# Nanobody mutations at a helix-and-loop surface of corrinoid adenosyltransferase

The surface covered by the nanobody on its target, a bacterial corrinoid adenosyltransferase, comprised several helices, an adjoining loop and the C-terminal tail, and presented both nonpolar and charged side chains. All structures and changes in binding described here were computed, and none was measured experimentally.

Target sequence: MTDRSRIYTKLGDDGSTGLLFGGRTSKGSLVIDVVGSIDETVTALGAARAVCTDSATASIILTLQRDLFVAAADIAANPRARDKLTPRISLVTAEMVADLESTIDRLMSAKPLRPVFIVPGANQASALLDEARSTARRAERRLSAMTADQHPAINPQVRAYLNRVSDLVFVLARHAAGDDEEPASHDVVGP

Starting nanobody (VHH) sequence: ELQLVESGGGLVQAGGSLTVSCAASGRTDSILLMGWSRQAPGKERELVAVIYRWGITDYADTVKGRFTISRDNAKNTLYLQMNSLKPEDTAMYYCAASEFGVIGFDYWGQGTQVTVSG

Modelled complex:
């Protein structure tokens, strides 16, 4: 039985996680929120990779998972120690962004996208990729919510990288779905 | 937040051409695709054209070959070039955007009126 009345009396020694970010303020937790959303994206991509039968797609997903760890390290780095970051290990580079763009171009050249609006869920792999994209988009939004006042040294390549990840995962989801996607009703639900 | 503002509507004679524009401001980096929809008086809104962030386009059958969608990323501006206009193209033209690229558009402009006479 969990004693919920005692949970708060034991928070001090687990505070290593909270003392780094969560205990400071809700404003200080923006880095934690972005990194947490990136962690969620990595795990969602992992679920997609686990059911993916196409080895080329699985390999792309694994590379994304590894590069997202680089993005998380870049975001979480001490602003005063940024000169110690290592390209492609703890620092997101323009080349990492270009690699994603090249992959998107190759996939689109091999199989152009089909009609714009569909209902996700054609198969397990495509559904999980669409879910992973949703978590990636949440990480993008949380990164965009950070202000220069809190993180003046945010590497612009990280922002570009997350944006490109969302684009690539969208293409992967459409390709994984094949020809079986149900069209959504078109845009009649707007104001 | 993302804002979309259309301009360039007006009165044009049948067979003529017109370009409408949509200025996007705010959180434009999250937008996967943009497009144009139109609504004629007494009719349902219909999708006219879409453009993905990476440049792929698609068009309604009723406008293929006559309309061209394009985007100027430096100005965050979406365009619809309309050629060989017909009276049935008369409508309020709406700029729209989608972050997710599935289901439908998330953001809409106020619209710009295009009237084709003749």
């Amino acid at each position: 039985m969990t004693d919920r009345s005692r949970i708060y009396t034991k928070l001090g020694d687990d505070g290593s996680t909270g003392l780094l970010f969560g205990g400071r303020t809700s404003k200080g937790s923006l880095v934690i929120d972005v990194v947490g959303s990136i962690d969620e994206t990595v795990t969602a991509l992992g679920a997609a990779r686990a059911v993916c039968t196409d080895s080329a797609t699985a390999s792309i997903i694994l590379t994304l998972q590894r590069d997202l760890f680089v993005a998380a390290a870049d975001i979480a780095a001490n602003p005063r120690a940024r000169d110690k970051l290592t390209p492609r290990i703890s620092l997101v580079t323009a080349e990492m962004v270009a690699d994603l763009e090249s992959t998107i171009d190759r996939l689109m050249s091999a199989k152009p996208l089909r009609p714009v609006f569909i209902v996700p869920g054609a198969n397990q792999a495509s559904a999980l990729l669409d879910e992973a994209r949703s978590t990636a988009r949440r990480a993008e939004r949380r990164l965009s919510a950070m202000t220069a006042d809190q993180h003046p040294a945010i590497n612009p390549q990280v922002r570009a990288y997350l944006n490109r990840v969302s684009d690539l995962v969208f293409v992967l989801a459409r390709h994984a779905a094949g020809d079986d996607e149900e069209p959504a009703s078109h845009d009649v639900v707007g104001p | 937040e993302l804002q979309l503002v259309e301009s360039g509507g007006g009165l044009v004679q049948a067979g003529g051409s017109l370009t409408v524009s949509c200025a996007a401001s705010g959180r434009t980096d999250s937008i996967l695709l943009m497009g144009w929809s139109r609504q004629a008086p007494g009719k349902e809104r219909e999708l006219v054209a879409v453009i993905y962030r990476w440049g792929i386009t698609d068009y309604a059958d009723t406008v293929k070959g006559r309309f061209t969608i394009s985007r100027d990323n430096a100005k965050n501006t979406l365009y619809l070039q309309m050629n060989s206009l017909k009276p049935e193209d008369t409508a309020m033209y709406y700029c729209a955007a989608s972050e997710f690229g599935v289901i439908g558009f998330d953001y809409w402009g106020q619209g710009t009126q295009v009237t084709v006479s003749g």

Residues were numbered sequentially along each chain, without an antibody numbering scheme. Each design was compared with the parent sequence, meaning the best design up to that point. The starting nanobody could not be placed reliably on the target.

## p.Arg53His

Predicted binding with p.Arg53His worsened. This position in the binder's second complementarity-determining region (CDR2) exchanged a long cation for a shorter, mostly neutral ring. Neither version had a dependable pose from which to read contacts.

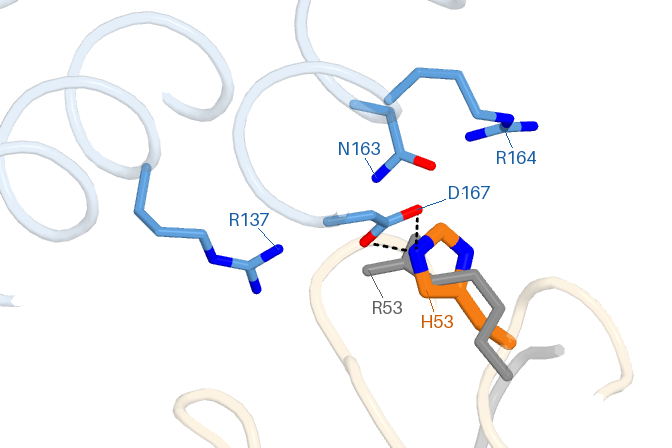
Binder p.Arg53His (old side chain gray, new orange) with target Arg137, Asn163, Arg164 and Asp167 (blue). Each close-up shows one of several predicted models, with close polar atoms joined by dashes; the text counts only contacts that most of the models share.

## p.Leu33Pro/p.Gly104Leu/p.Tyr107Ile

Modelled binding strength for p.Leu33Pro/p.Gly104Leu/p.Tyr107Ile seemed lower than for the parent sequence. Proline constrained CDR1, while CDR3 gained a leucine and lost an aromatic ring. Placement remained uncertain, and the effects could not be separated.

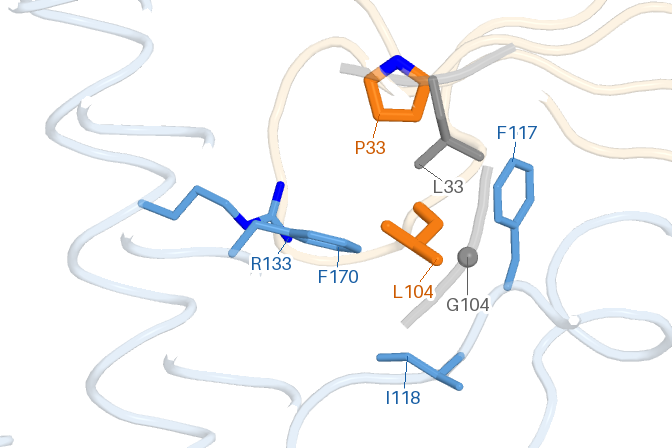
Binder p.Gly104Leu and p.Leu33Pro with target Phe117, Ile118, Arg133 and Phe170, the old binder superposed on the new pose.

## p.Val50Lys/p.Arg53Lys/p.Val102Ile

With p.Val50Lys/p.Arg53Lys/p.Val102Ile applied, binding was predicted to be reduced. A new charge in CDR2 accompanied conservative exchanges in CDR2 and CDR3, but no trustworthy interface emerged to explain the decline.

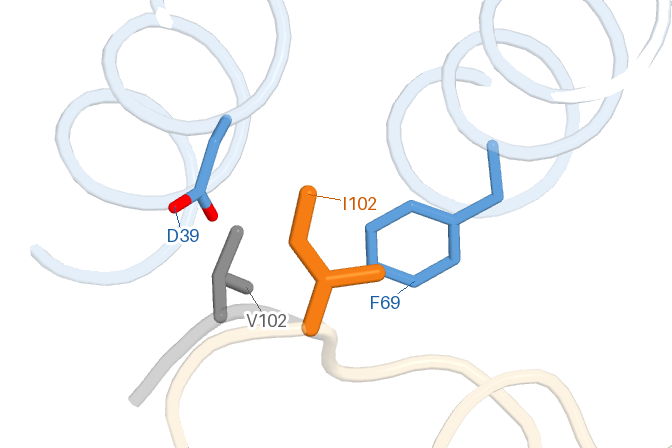
Binder p.Val102Ile with target Asp39 and Phe69, the old binder superposed on the new pose.

## p.Phe105Leu

For the p.Phe105Leu variant, the computed strength of binding shrank. CDR3 lost an aromatic ring, although the unresolved pose prevented a structural explanation.

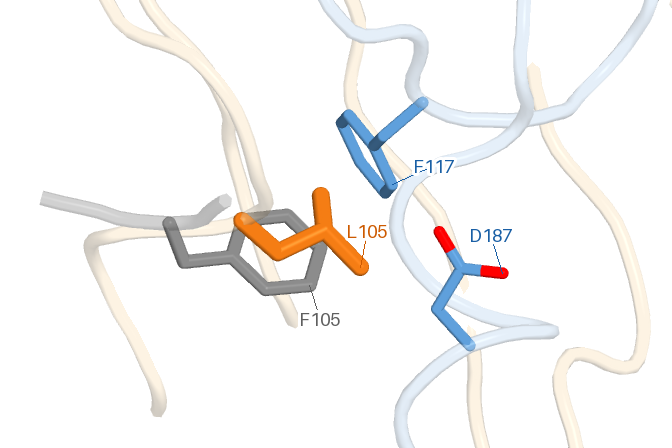
Binder p.Phe105Leu with target Phe117 and Asp187.

## p.Asp29Ser

Predicted binding with p.Asp29Ser held roughly steady. Removing this negative charge from CDR1 left the pose unsettled, and the starting sequence remained the parent.

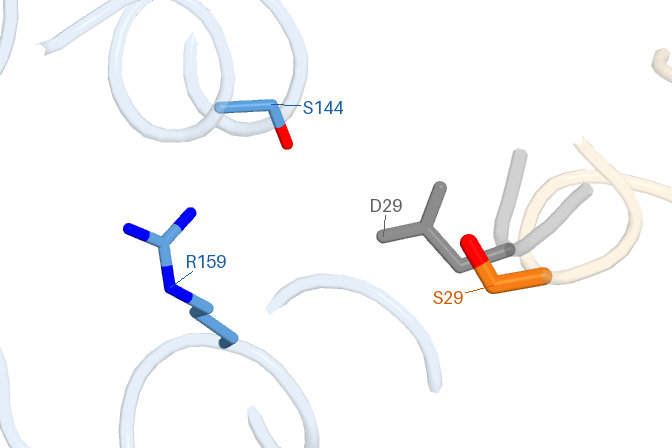
Binder p.Asp29Ser with target Ser144 and Arg159.

## p.Ile56Ser

Modelled binding strength for p.Ile56Ser seemed far higher than for the parent sequence. The nanobody now adopted a well-defined pose, in which Ser56 of CDR2 only grazed Met108 on a target helix. So slight a contact suggested that the benefit came from removing a bulky, branched side chain that had hindered seating of the loop. The mutation was carried forward.

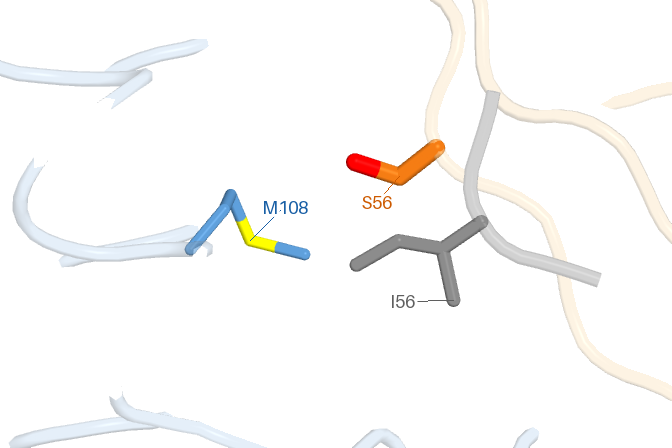
Binder p.Ile56Ser with target Met108.

## p.Leu32Asn/p.Val102Phe/p.Phe105Tyr

With p.Leu32Asn/p.Val102Phe/p.Phe105Tyr applied, expected binding was greatly reduced. In the parent, binder Leu32 (CDR1) rested on target Phe170, and binder Phe105 (CDR3) on target Phe117. Binder Val102 lay against target Ile118, Pro120 and Phe170, with a hydrogen bond joining its backbone to that of Ile118. The variant had no reliable pose. Added polarity or bulk may have disrupted this nonpolar patch, but no single mutation could be blamed.

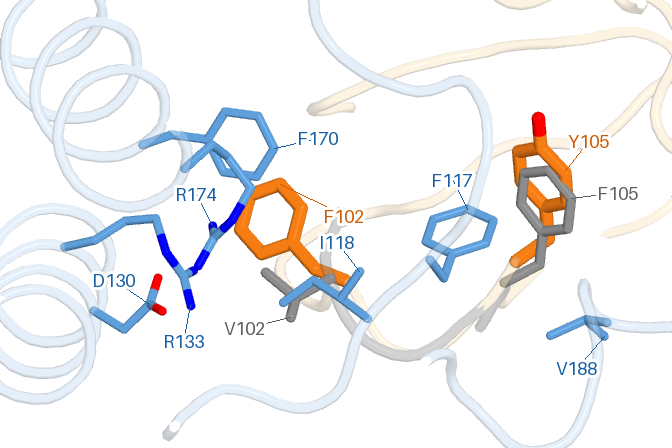
Binder p.Val102Phe and p.Phe105Tyr with target residues including Phe117, Ile118 and Phe170.

## p.Asp58Ala

For the p.Asp58Ala variant, the computed strength of binding grew. Binder Asp58 in CDR2 had formed a salt bridge with target Arg114, whereas alanine packed against neighbouring Pro115. Binder framework residue Leu47 shifted from target Val116 to Pro115, and binder Arg53 gained packing against target Asp167. Binder Leu33 and Val50 lost their respective contacts with target Phe117 and Val116. A better fit along the target loop apparently outweighed the salt bridge, and the mutation was retained.

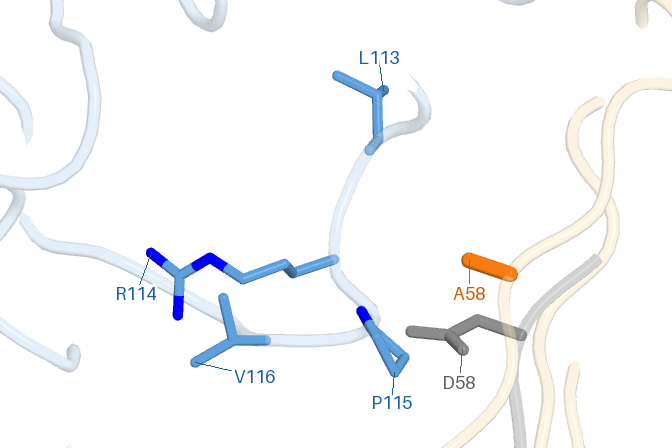
Binder p.Asp58Ala with target Leu113, Arg114, Pro115 and Val116.

## p.Gly101Trp

Predicted binding with p.Gly101Trp was essentially unchanged. Glycine in CDR3 had only brushed target Phe117 and Phe170, while tryptophan lay against target Arg133, Asp167 and Phe170. Other packing was also gained, but binder Leu32 left target Phe170, and the hydrogen bonds from binder Arg53 to target Ser166 and binder Val102 to target Ile118 disappeared. Gains and losses plausibly cancelled, and the mutation was not kept.

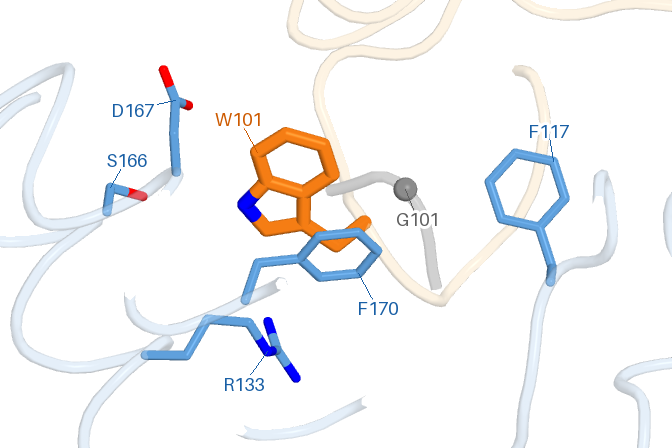
Binder p.Gly101Trp with target residues including Arg133, Asp167 and Phe170.

## p.Tyr52Ser/p.Arg53Leu/p.Ser98Tyr

Modelled binding strength for p.Tyr52Ser/p.Arg53Leu/p.Ser98Tyr seemed far lower than for the parent sequence. Binder Tyr52 had packed against target Leu113 and Phe170, and binder Arg53 had formed salt bridges with target Glu140 and Asp167. Ser98 in CDR3 had scarcely reached target Phe117. The variant could not be placed with confidence, perhaps because CDR2 lost both aromatic packing and charge pairing, although crowding by the new tyrosine was also possible.

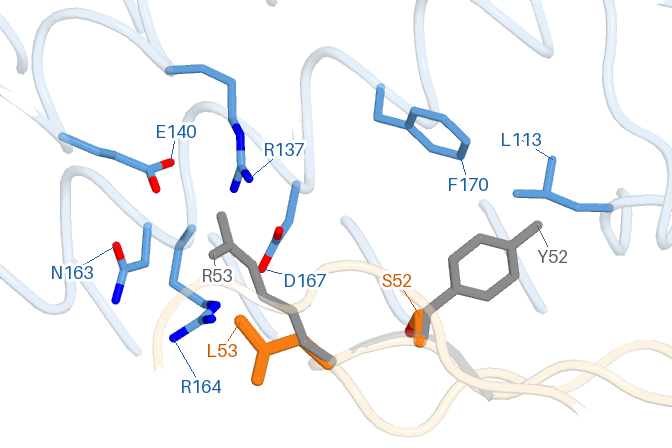
Binder p.Arg53Leu and p.Tyr52Ser, superposed on the earlier design's pose, with target residues including Leu113, Glu140, Asp167 and Phe170.

## p.Arg53Pro

With p.Arg53Pro applied, binding was predicted to be sharply reduced. Besides its salt bridges, binder Arg53 had hydrogen-bonded to target Ser166 and the backbone of target Asn163, despite the nearby positive charges of target Arg137 and Arg164. With proline, the pose became indeterminate. Loss of this polar network was a likely cause, possibly compounded by a constrained backbone.

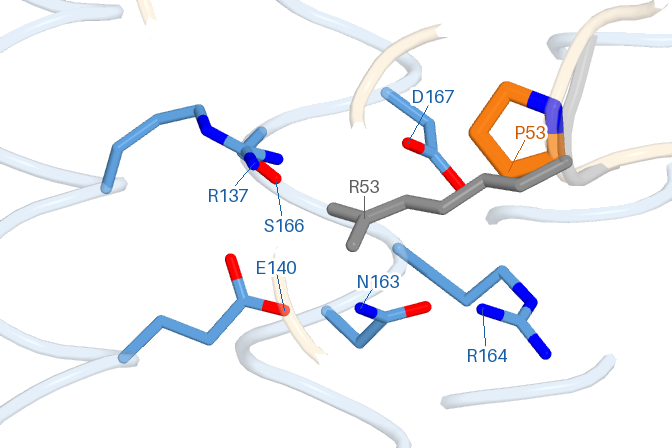
Binder p.Arg53Pro with target residues including Glu140, Asn163, Ser166 and Asp167.

## p.Trp54Lys

For the p.Trp54Lys variant, the computed strength of binding shrank markedly. Trp54 in CDR2 had covered target helix residues Ile104, Asp167, Phe170 and Val171. Lysine instead lay against target Glu101 and Ile104 and paired with target Asp105. Binder Arg53 also lost its salt bridge to target Glu140, and binder Val102 its backbone hydrogen bond. The new charge pair seemed a poor substitute for the broad indole ring.

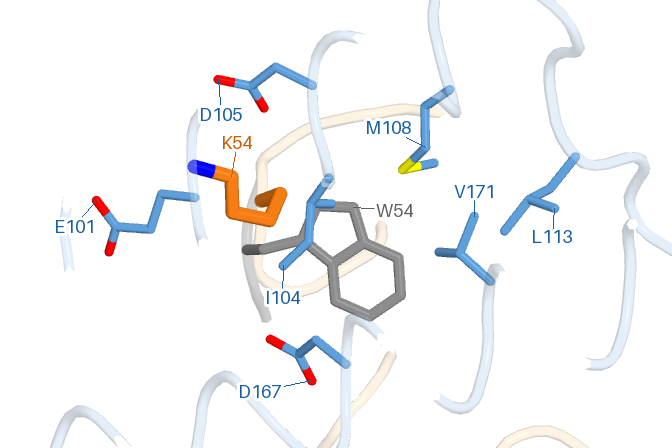
Binder p.Trp54Lys with target residues including Glu101, Ile104, Asp105 and Val171.

## p.Ser30Gly/p.Arg53Asp/p.Ser56Asp

Predicted binding with p.Ser30Gly/p.Arg53Asp/p.Ser56Asp worsened. Position 30 in CDR1 kept the hydrogen bond from its backbone to target Arg137. Binder Asp53 formed a salt bridge with target Arg164 but sat near target Asp167, while binder Asp56 packed against target Met108 close to Asp105. Repulsion at either acidic site may have contributed.

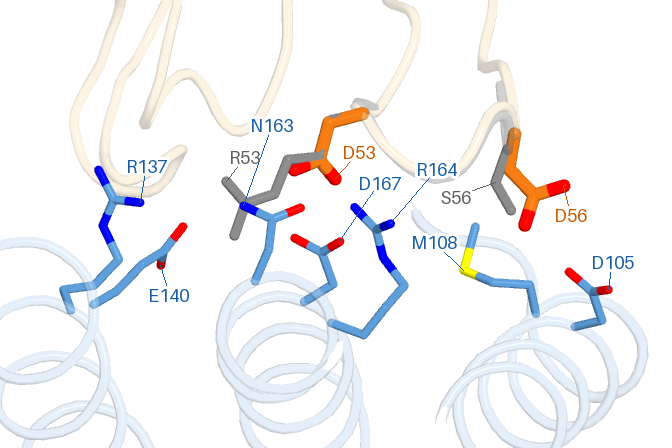
Binder p.Arg53Asp and p.Ser56Asp with target residues including Asp105, Met108, Arg164 and Asp167.

## p.Trp54Tyr

Modelled binding strength for p.Trp54Tyr seemed much lower than for the parent sequence. Tyrosine hydrogen-bonded to target Asp105 and the backbone of target Glu101, and still touched target Ile104. Like lysine, however, it gave up target Asp167, Phe170 and Val171. This suggested that tryptophan's coverage of that patch mattered more than aromatic character alone.

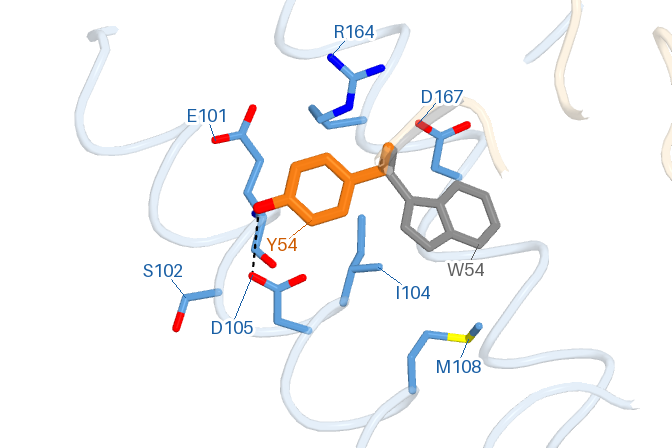
Binder p.Trp54Tyr with target residues including Glu101, Ile104, Asp105 and Arg164.

## p.Leu32Phe

With p.Leu32Phe applied, expected binding was enhanced. Leucine in CDR1 had packed against target Phe170 alone, whereas phenylalanine also reached target Asp167, and binder Leu33 regained target Phe117. The larger, flat side chain probably covered the helix more fully while remaining nonpolar. This design became the parent sequence.

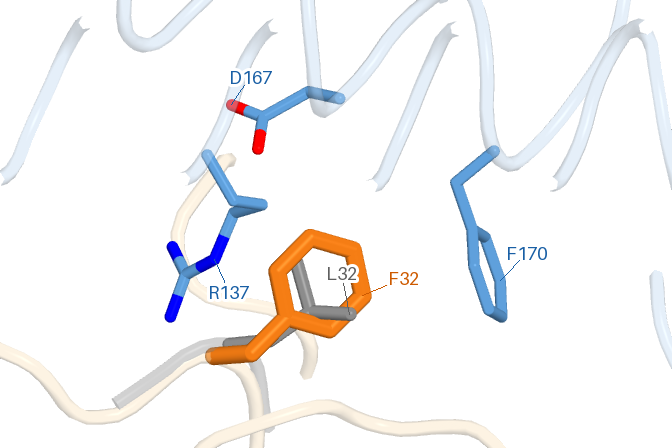
Binder p.Leu32Phe with target Arg137, Asp167 and Phe170.

## p.Ala58Ser/p.Phe100Asp/p.Ile103Tyr

For p.Ala58Ser/p.Phe100Asp/p.Ile103Tyr, the computed strength of binding grew. Binder Ser58 kept alanine's contact with target Pro115, adding packing against target Arg114 and a hydrogen bond to the backbone of target Leu113. In CDR3, Phe100 had skimmed target Arg133 and Arg141, and Asp100 was similarly peripheral beside target Arg133 and Arg137, where its charge may have been favourable. Binder Ile103 had made only glancing contacts, but Tyr103 rested on target Pro120 and hydrogen-bonded through its backbone to target His186. All three mutations were retained, with their individual contributions unresolved.

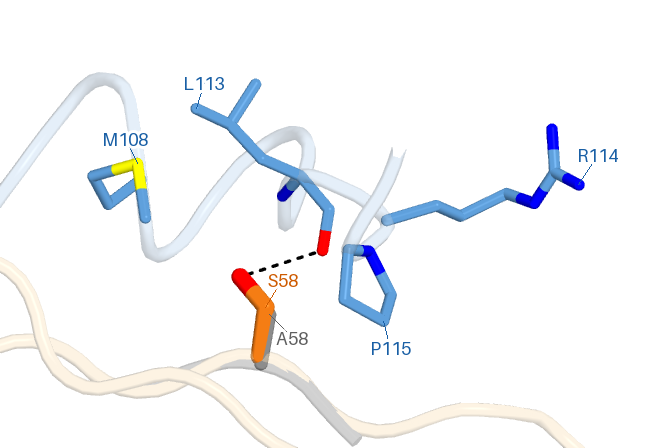
Binder p.Ala58Ser with target Met108, Leu113, Arg114 and Pro115.

## p.Val102Gly

Predicted binding with p.Val102Gly weakened. CDR3 lost valine's packing against target Ile118, Pro120 and Phe170, together with the backbone hydrogen bond to Ile118, and glycine only grazed the target loop. Because glycine can form the same bond, the valine side chain had probably helped hold the backbone in position.

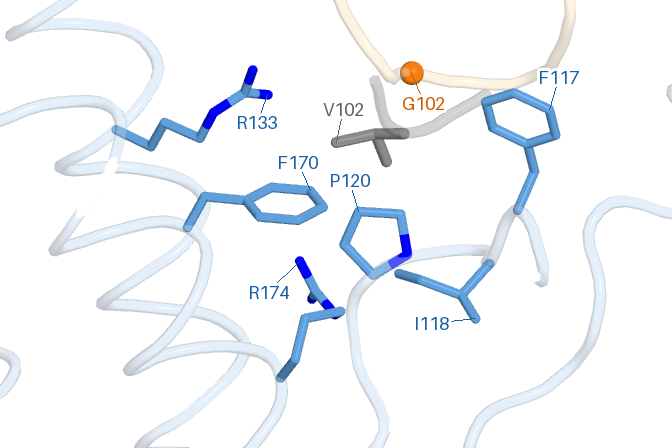
Binder p.Val102Gly with target residues including Ile118, Pro120 and Phe170.

## p.Tyr103Phe

Modelled binding strength for p.Tyr103Phe seemed about level with the parent sequence. The CDR3 ring still lay on target Pro120. The backbone hydrogen bond to target His186 was lost, while binder Tyr52 regained contact with target Leu113. The hydroxyl therefore appeared dispensable, and the parent sequence was kept.

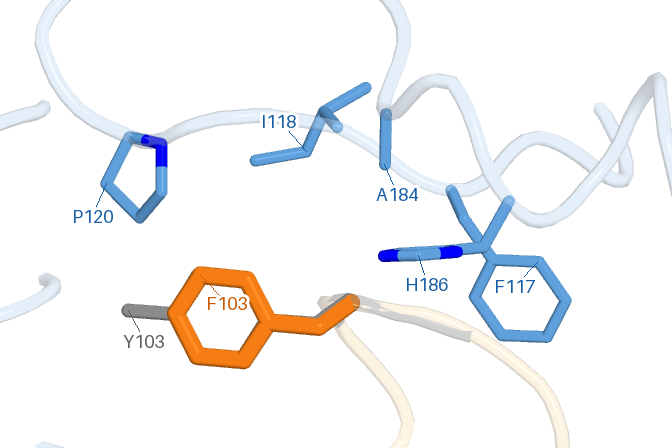
Binder p.Tyr103Phe with target residues including Pro120 and His186.

## Combined mutations and interface preferences

The best design overall was p.Leu32Phe/p.Ile56Ser/p.Asp58Ser/p.Phe100Asp/p.Ile103Tyr. It had a confidently modelled interface and far better predicted binding than the starting nanobody.

Final sequence: ELQLVESGGGLVQAGGSLTVSCAASGRTDSIFLMGWSRQAPGKERELVAVIYRWGSTSYADTVKGRFTISRDNAKNTLYLQMNSLKPEDTAMYYCAASEDGVYGFDYWGQGTQVTVSG

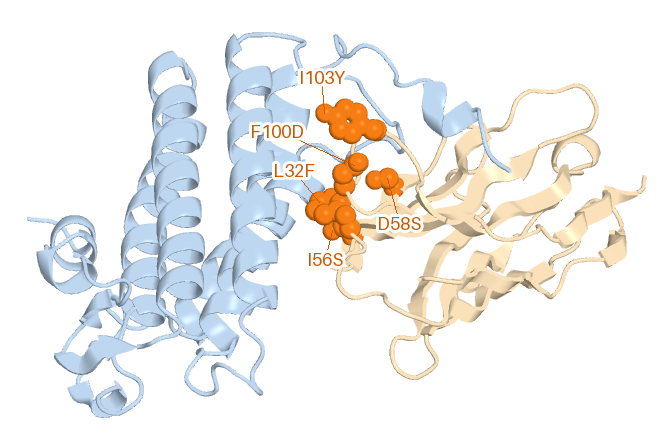
The final complex, with the target pale blue, the binder pale orange and side chains differing from the start as orange spheres.

The predictions favoured a binder anchored on the target helices by CDR2, with Arg53 pairing with target Glu140 and Asp167, and Trp54 spanning target Ile104, Phe170 and Val171. Small, uncharged residues suited binder positions 56 and 58. Around target Phe170 and the adjoining loop, the models preferred phenylalanine at binder position 32 and valine at 102, and accepted either tyrosine or phenylalanine at 103. Binder Leu33, Leu47 and Phe105 supplied nonpolar cover for target Phe117.

The predictions disfavoured replacing binder Arg53 or Trp54, keeping a bulky isoleucine at position 56, or removing the side chain at 102. Acidic residues beside target Asp105 or Asp167 also appeared best avoided, although they were tested only together. Additional contacts brought no predicted benefit when they came at the expense of the central packing around target Phe170.